Side-chain changes in a minibinder against cyclic pyranopterin monophosphate synthase

The target is cyclic pyranopterin monophosphate synthase.

Target sequence: MLTHLDSLGRASMVDVTDKAVTAREAVAEARVRMLPQTLQLIQQGGHPKGDVFAVARIAGIQAAKKTHELIPLCHPLLLTSIKVELQADGEDSVLIRAVCKLAGQTGVEMEALTAASVAALTIYDMCKAVDRGMVIEGVRLLEKLGGKSGHWQVQA

Starting binder sequence: DPYVESLLRLVRAFLESMQRGGYKEGAEQIKRDVRKILKFLRRRVIARGGDQRLLATISELEAMLNAL

Co-folded model of the target and the binder:
């Protein structure tokens, strides 16, 4: 640390710390609409391909980490938290919610969207033998926090 | 069994990724999920003749998970 930093160091320290590392968070969702009997197979266990929610959750989490390999303008990011939640929604749907976080200089909206999308595709792939007519719908960003643009959330 | 091999590749890639960086939130749910997947795969491999290479791979991945 040089002595010149005391009076000019404030300006230099501000310059050195441009783009402060901040908490970044994004929440995305997707919905998979299906026949009620398809959902019953998922919920009751014993699905011929195993635990559908477990596989879809792991696939979604891995996809978030690999978003930069799929989306050309995305950079590799070290995510500090990836959560993929899956639950029955009524009698005929699975609602997927993905939450991605990092402490960094880049938002994580695409990582959350990718996680939700791949989890939905995984449900389709695992269940297509019994329900080829499933529909993946409502893939969207629900909320983002942090960065220069601050908080954003979808309007109801 | 192509399905077993595909899921084993997913689980391995995921566990290797966890070894390089930790996730604080949801780690216990993730570990439960991976255990469920590996138990299912072991039962399926045994039911289809007990391929020793696949059983050894499953055991290796279980050890990786337990070391996390």
């Amino acid at each position: 640390m040089l002595t010149h930093l005391d009076s000019l160091g404030r300006a230099s320290m501000v310059d050195v710390t441009d783009k402060a590392v901040t908490a970044r968070e994004a929440v995305a969702e997707a919905r998979v609409r299906m026949l009620p009997q398809t959902l019953q197979l998922i919920q009751q266990g014993g699905h011929p391909k195993g635990d559908v929610f477990a596989v879809a959750r792991i696939a979604g989490i891995q996809a978030a980490k690999k978003t930069h390999e799929l989306i050309p303008l995305c950079h590799p990011l070290l995510l500090t938290s990836i959560k993929v939640e899956l639950q029955a929604d009524g009698e005929d749907s699975v609602l997927i919610r993905a939450v991605c976080k990092l402490a960094g200089q880049t938002g994580v909206e695409m990582e959350a969207l990718t996680a939700a999308s791949v989890a939905a595709l995984t449900i389709y792939d695992m269940c297509k033998a019994v329900d080829r007519g499933m529909v993946i719908e409502g893939v969207r960003l629900l909320e983002k926090l942090g960065g220069k643009s601050g908080h954003w959330q979808v309007q109801a | 069994d192509p399905y077993v091999e595909s899921l084993l590749r997913l689980v391995r890639a995921f566990l290797e990724s966890m070894q390089r960086g930790g996730y604080k939130e949801g780690a216990e749910q993730i570990k439960r999920d991976v255990r469920k997947i590996l138990k299912f795969l072991r039962r399926r491999v045994i039911a289809r003749g007990g391929d020793q290479r696949l059983l050894a791979t499953i055991s290796e991945l279980e050890a990786m998970l337990n070391a996390l």

Every structure described here, and every gain, loss or lack of change, is computed rather than measured.

1. What does Y23->D do in the binder's loop, where the tyrosine rests against target K65, S81 and I82? The mutant ranks about level with the start, which remains the working design. D23 lies against target T80 and S81 and hydrogen-bonds to the I82 backbone, which may make up for the missing ring.

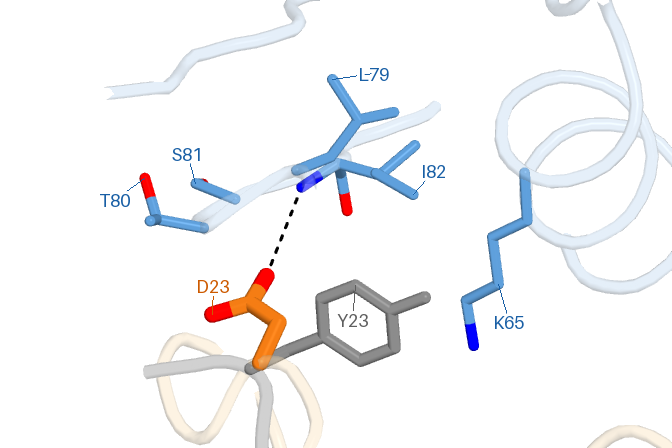
Y23->D near target K65, T80, S81 and I82, with the old side chain gray, the new one orange and target residues blue. Each close-up shows one of several predicted models, with close polar atoms joined by dashes; a bond that most other predictions lack is treated as absent in the text.

2. How does V34->I fare in the binder's helix 2, where the valine only grazes target I58? It ranks higher and becomes the working design. I34 makes no lasting target contact, so the gain has no direct explanation. Elsewhere, binder Y23 shifts from target I82 to I61, while binder L10 loses target A59 and binder S17 loses its hydrogen bond to target K65.

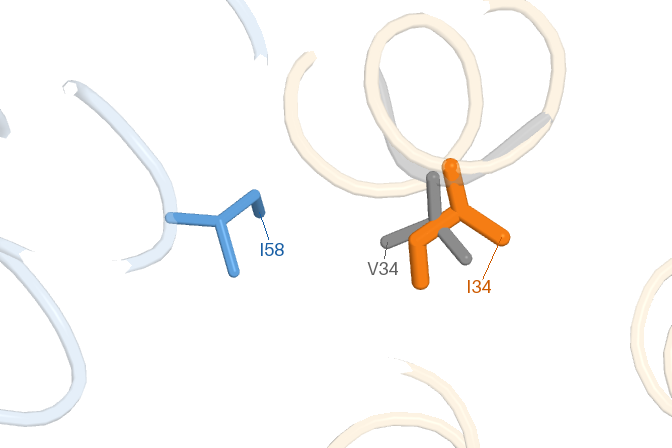
V34->I near target I58.

3. Binder D33, in helix 2, sits against target A54, R57 and I58 and forms a salt bridge with R57, so what follows from D33->W? Predicted affinity is far lower, and the mutation is dropped. The mutant cannot be placed reliably on the target. Tryptophan cannot keep the salt bridge and is probably too large for the site.

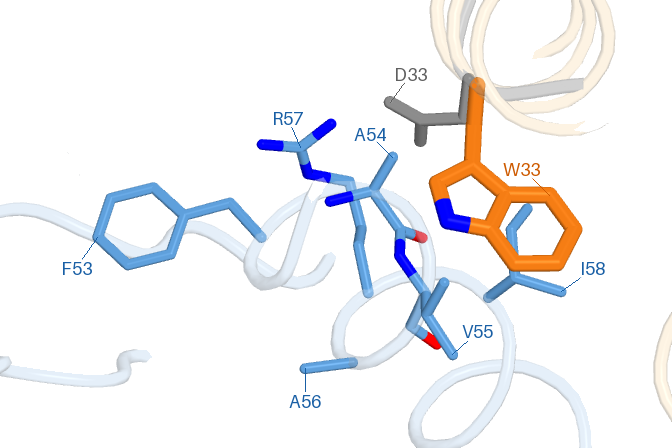
D33->W laid onto the earlier design's pose, near target A54, R57 and I58.

4. What happens with F40->Q, which replaces a helix 2 ring lying along target loop residues P48, K49 and G50? The change is computed to be unfavorable, so F40 stays. Q40 touches target G50 and D51 and hydrogen-bonds to the D51 backbone, while binder K36 loses its salt bridge to D51. The ring probably covers this loop better than a flexible amide does.

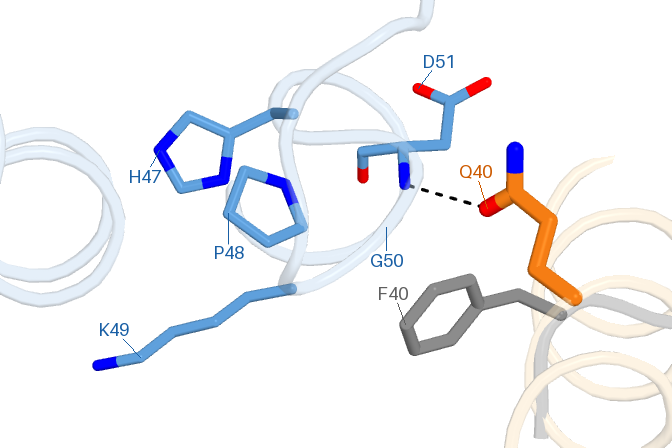
F40->Q beside the target loop from H47 to D51.

5. Does K36->N matter, given that this helix 2 lysine forms a salt bridge with target D51? It is predicted to be harmless, but brings no gain and is not kept. N36 hydrogen-bonds to the same aspartate, suggesting that a neutral polar partner is enough.

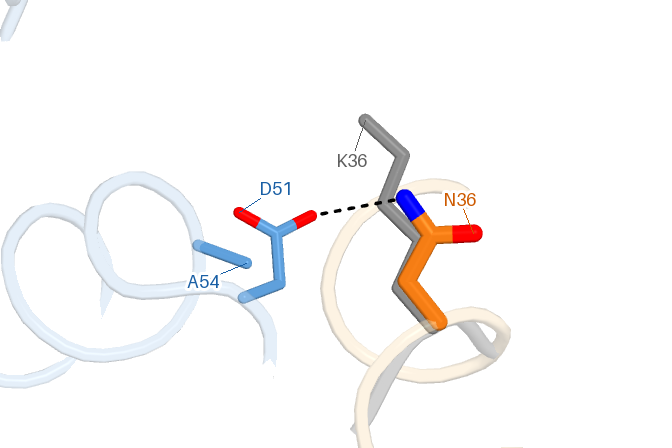
K36->N near target D51 and A54.

6. What comes of S17->L in helix 1, where the serine hardly reaches target K65? The mutant ranks lower and is set aside. L17 now rests on K65, while binder Y23 loses that lysine and hydrogen-bonds to the target I82 backbone. The larger side chain may crowd the tyrosine away.

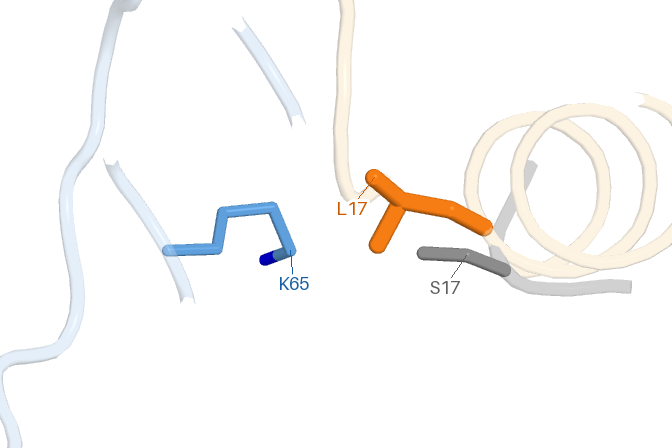
S17->L near target K65.

7. Binder Q29, in helix 2, leans on target R57, so how does Q29->D compare? It is predicted to be very harmful, and Q29 stays. Despite its opposite charge, D29 scarcely meets R57, and binder D33 loses its packing against target R57 and I58. An extra acid one turn from D33 may disturb that arrangement.

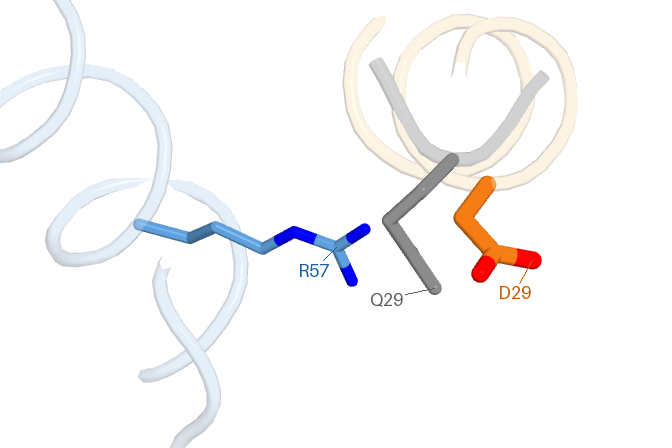
Q29->D near target R57.

8. What is the effect of Y23->L/R44->W, where the loop tyrosine touches target I61 and K65 and the helix 2 arginine just brushes target P48? The pair ranks far lower, and neither mutation is kept. L23 lies against target S81 and I82 instead, and W44 finds no stable partner on the target. The loss cannot be assigned to either mutation alone.

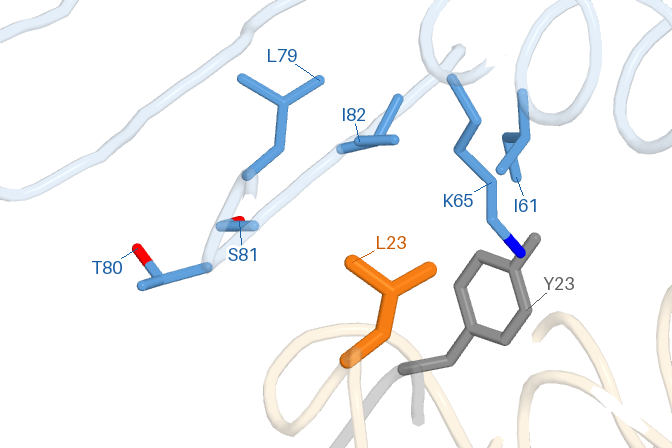
Y23->L near target I61, K65, S81 and I82.

9. How does Q29->E fare, putting an acid of similar shape where glutamine contacts target R57? Predicted affinity is lower, so the working design is unchanged. E29 holds no consistent target contact. Both acids lose the packing on R57, which suggests that negative charge suits this position poorly at either length.

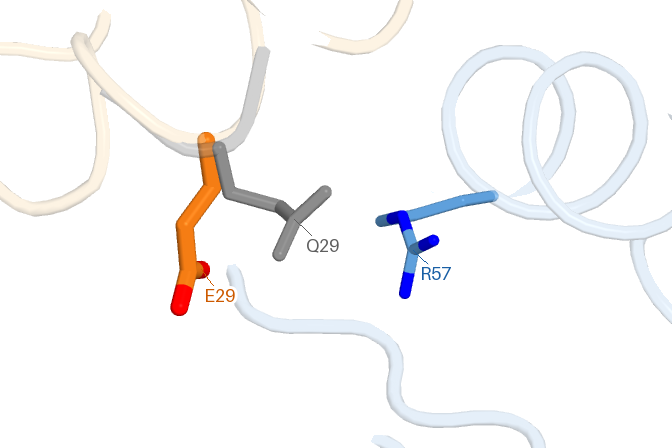
Q29->E near target R57.

10. What does Y23->Q do in place of the ring that meets target I61 and K65? It is computed to be unfavorable and is not adopted. Q23 touches target I82 and hydrogen-bonds to its backbone, apparently too little to replace the tyrosine's contacts in this design.

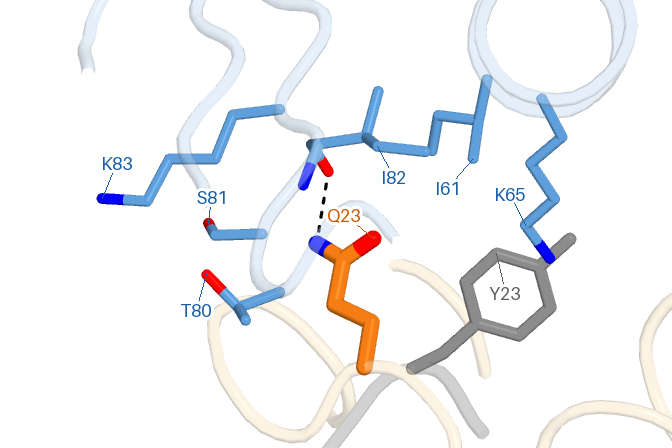
Y23->Q near target I61, K65 and I82.

11. And Y23->P, which removes the same ring from target I61 and K65? This mutant also ranks lower, and Y23 stays. P23 settles along target T80, S81 and I82. Like glutamine, it leaves I61 and K65, which may account for the cost.

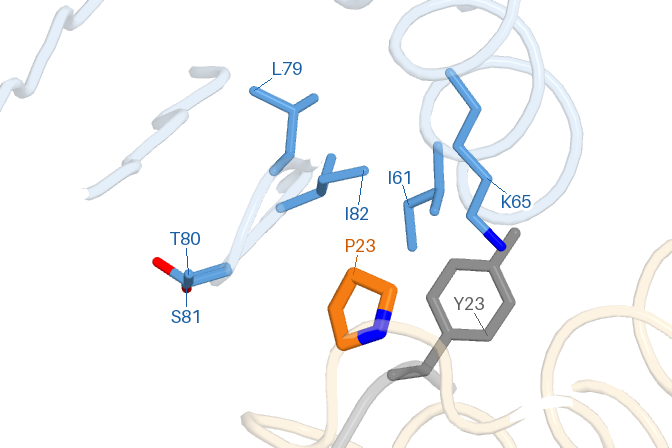
Y23->P near target I61, K65, T80, S81 and I82.

12. Binder F14, in helix 1, lies against target I58, I61 and Q62, so what does F14->Q bring? It is predicted to be helpful and joins the working design. Q14 keeps the I58 contact and hydrogen-bonds to Q62. Binder S17 gains hydrogen bonds to target Q62 and K65, and binder L10 regains target A59. The slimmer, polar side chain may let helix 1 sit better on this partly polar surface.

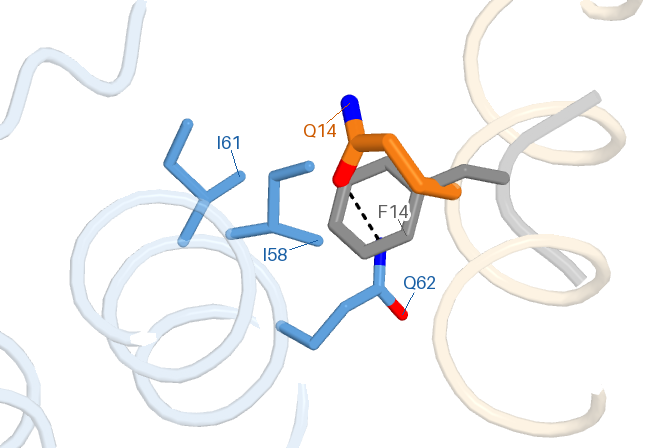
F14->Q near target I58, I61 and Q62.

13. How does Y23->P compare now that the tyrosine touches target K65 and I82 and hydrogen-bonds to K65? Predicted affinity is about the same, and proline is not carried forward. P23 rests against target T80 and S81, and binder R20 no longer sits close to the like charge of target K65. That relief may offset the loss, or the tyrosine may matter less when it no longer reaches target I61.

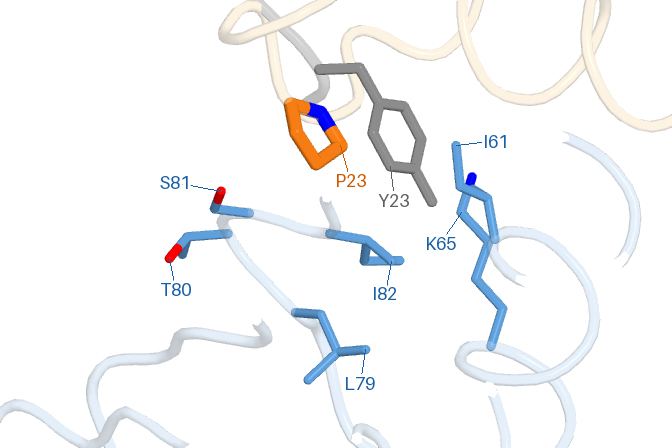
Y23->P near target K65, T80, S81 and I82.

14. What follows from G22->E/Y23->D in the loop, where glycine skims target L79, T80 and S81 and tyrosine contacts target K65 and I82? The pair ranks higher and becomes the working design. Both acids form salt bridges with K65, E22 also touches target L78, and binder R20 is no longer close to K65. Better charge matching is the likely reason. Y23->D alone made no difference in the starting design, but neither mutation is isolated in this one.

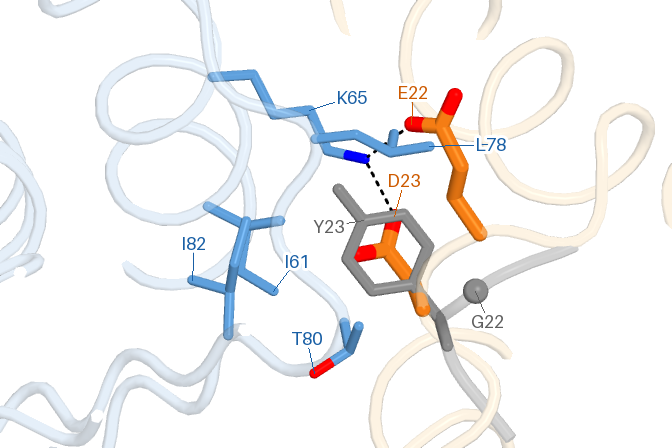
G22->E/Y23->D near target K65, L78, T80 and I82.

15. Does S17->A matter, given the serine's hydrogen bond to target Q62? It is predicted to be harmless, though without a gain S17 stays. A17 makes only glancing contact with target Q62 and K65, so the hydrogen bond seems dispensable, perhaps because binder Q14 also engages Q62.

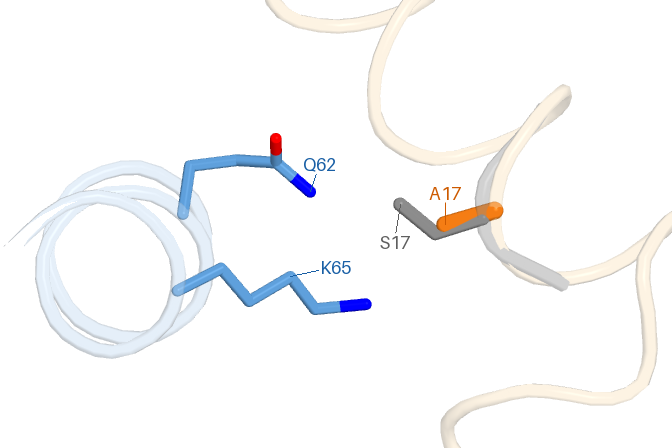
S17->A near target Q62 and K65.

16. What does A13->R do in helix 1, where alanine lies at the edge of contact with target Q62? The ranking hardly moves, and A13 is retained. R13 comes near the like charge of target K66 at no evident cost, possibly because both side chains are flexible.

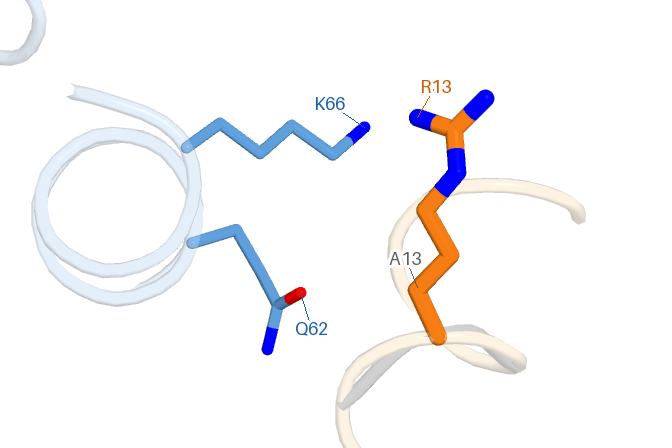
A13->R near target Q62 and K66.

17. How does I37->V fare in helix 2, where isoleucine sits on target A54 and V55? The change is computed to be neutral and is not kept. V37 only grazes target A54, V55 and I58, so a slightly smaller nonpolar residue appears adequate.

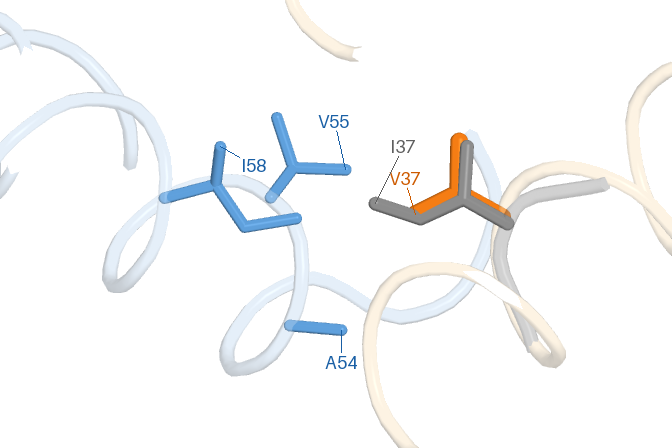
I37->V near target A54, V55 and I58.

18. What comes of L7->F/I37->Q, where the helix 1 leucine touches target V55 and the isoleucine touches target A54 and V55? Predicted affinity is far lower, and the working design stands. F7 contacts target K49, V55 and M126, while Q37 touches V55 and hydrogen-bonds to the target D51 backbone. However, binder Y3 loses its hydrogen bond to the target K49 backbone, and binder D33 its packing against target R57 and I58. Added bulk, added polarity or both may unseat the helices.

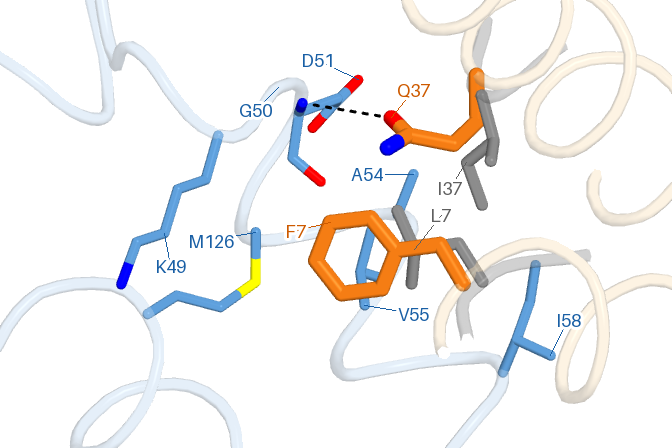
L7->F/I37->Q near target K49, D51, A54, V55 and M126.

The best design overall carries F14->Q/G22->E/Y23->D/V34->I. It ranks far higher than the start, and its interface is predicted with confidence.

Final binder sequence: DPYVESLLRLVRAQLESMQRGEDKEGAEQIKRDIRKILKFLRRRVIARGGDQRLLATISELEAMLNAL

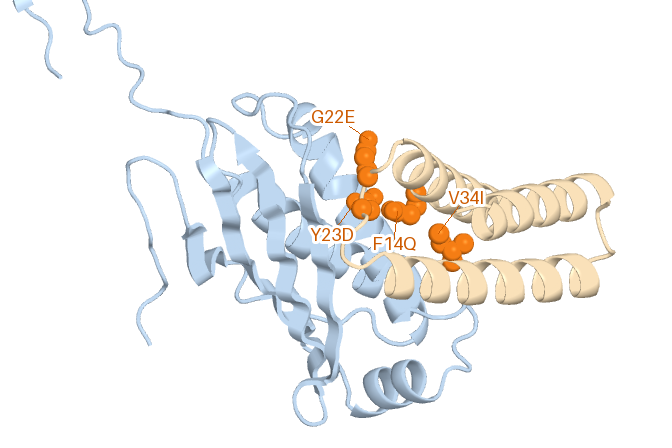
The whole final complex, with the target pale blue, the binder pale orange and the side chains that differ from the start as orange spheres.

The predictions favor a binder that covers the target's nonpolar helical surface and matches the polar groups around it. Binder L7, L10, I30 and I37 cover target A54, V55, I58, A59 and I61, and valine also serves at 37. Binder Y3 and F40 lay aromatic rings on the target loop around K49. Isoleucine is preferred to valine at binder position 34, for reasons the contacts leave open.

Among the binder's polar positions, the predictions favor glutamine at 14 facing target Q62, acids at 22 and 23 together facing target K65, and D33 with a neutral Q29 facing target R57. Binder E25 meets target S81 and K83, and either lysine or asparagine at binder position 36 suits target D51. Position 17 of the binder does best with a small side chain.

The binder changes that the predictions disfavor are an acid at 29, tryptophan at 33, leucine at 17, glutamine at 40, and the pairs L7->F/I37->Q and Y23->L/R44->W. The predicted cost of replacing binder Y23 varies with the rest of the design, so that position is best judged together with the residues around it.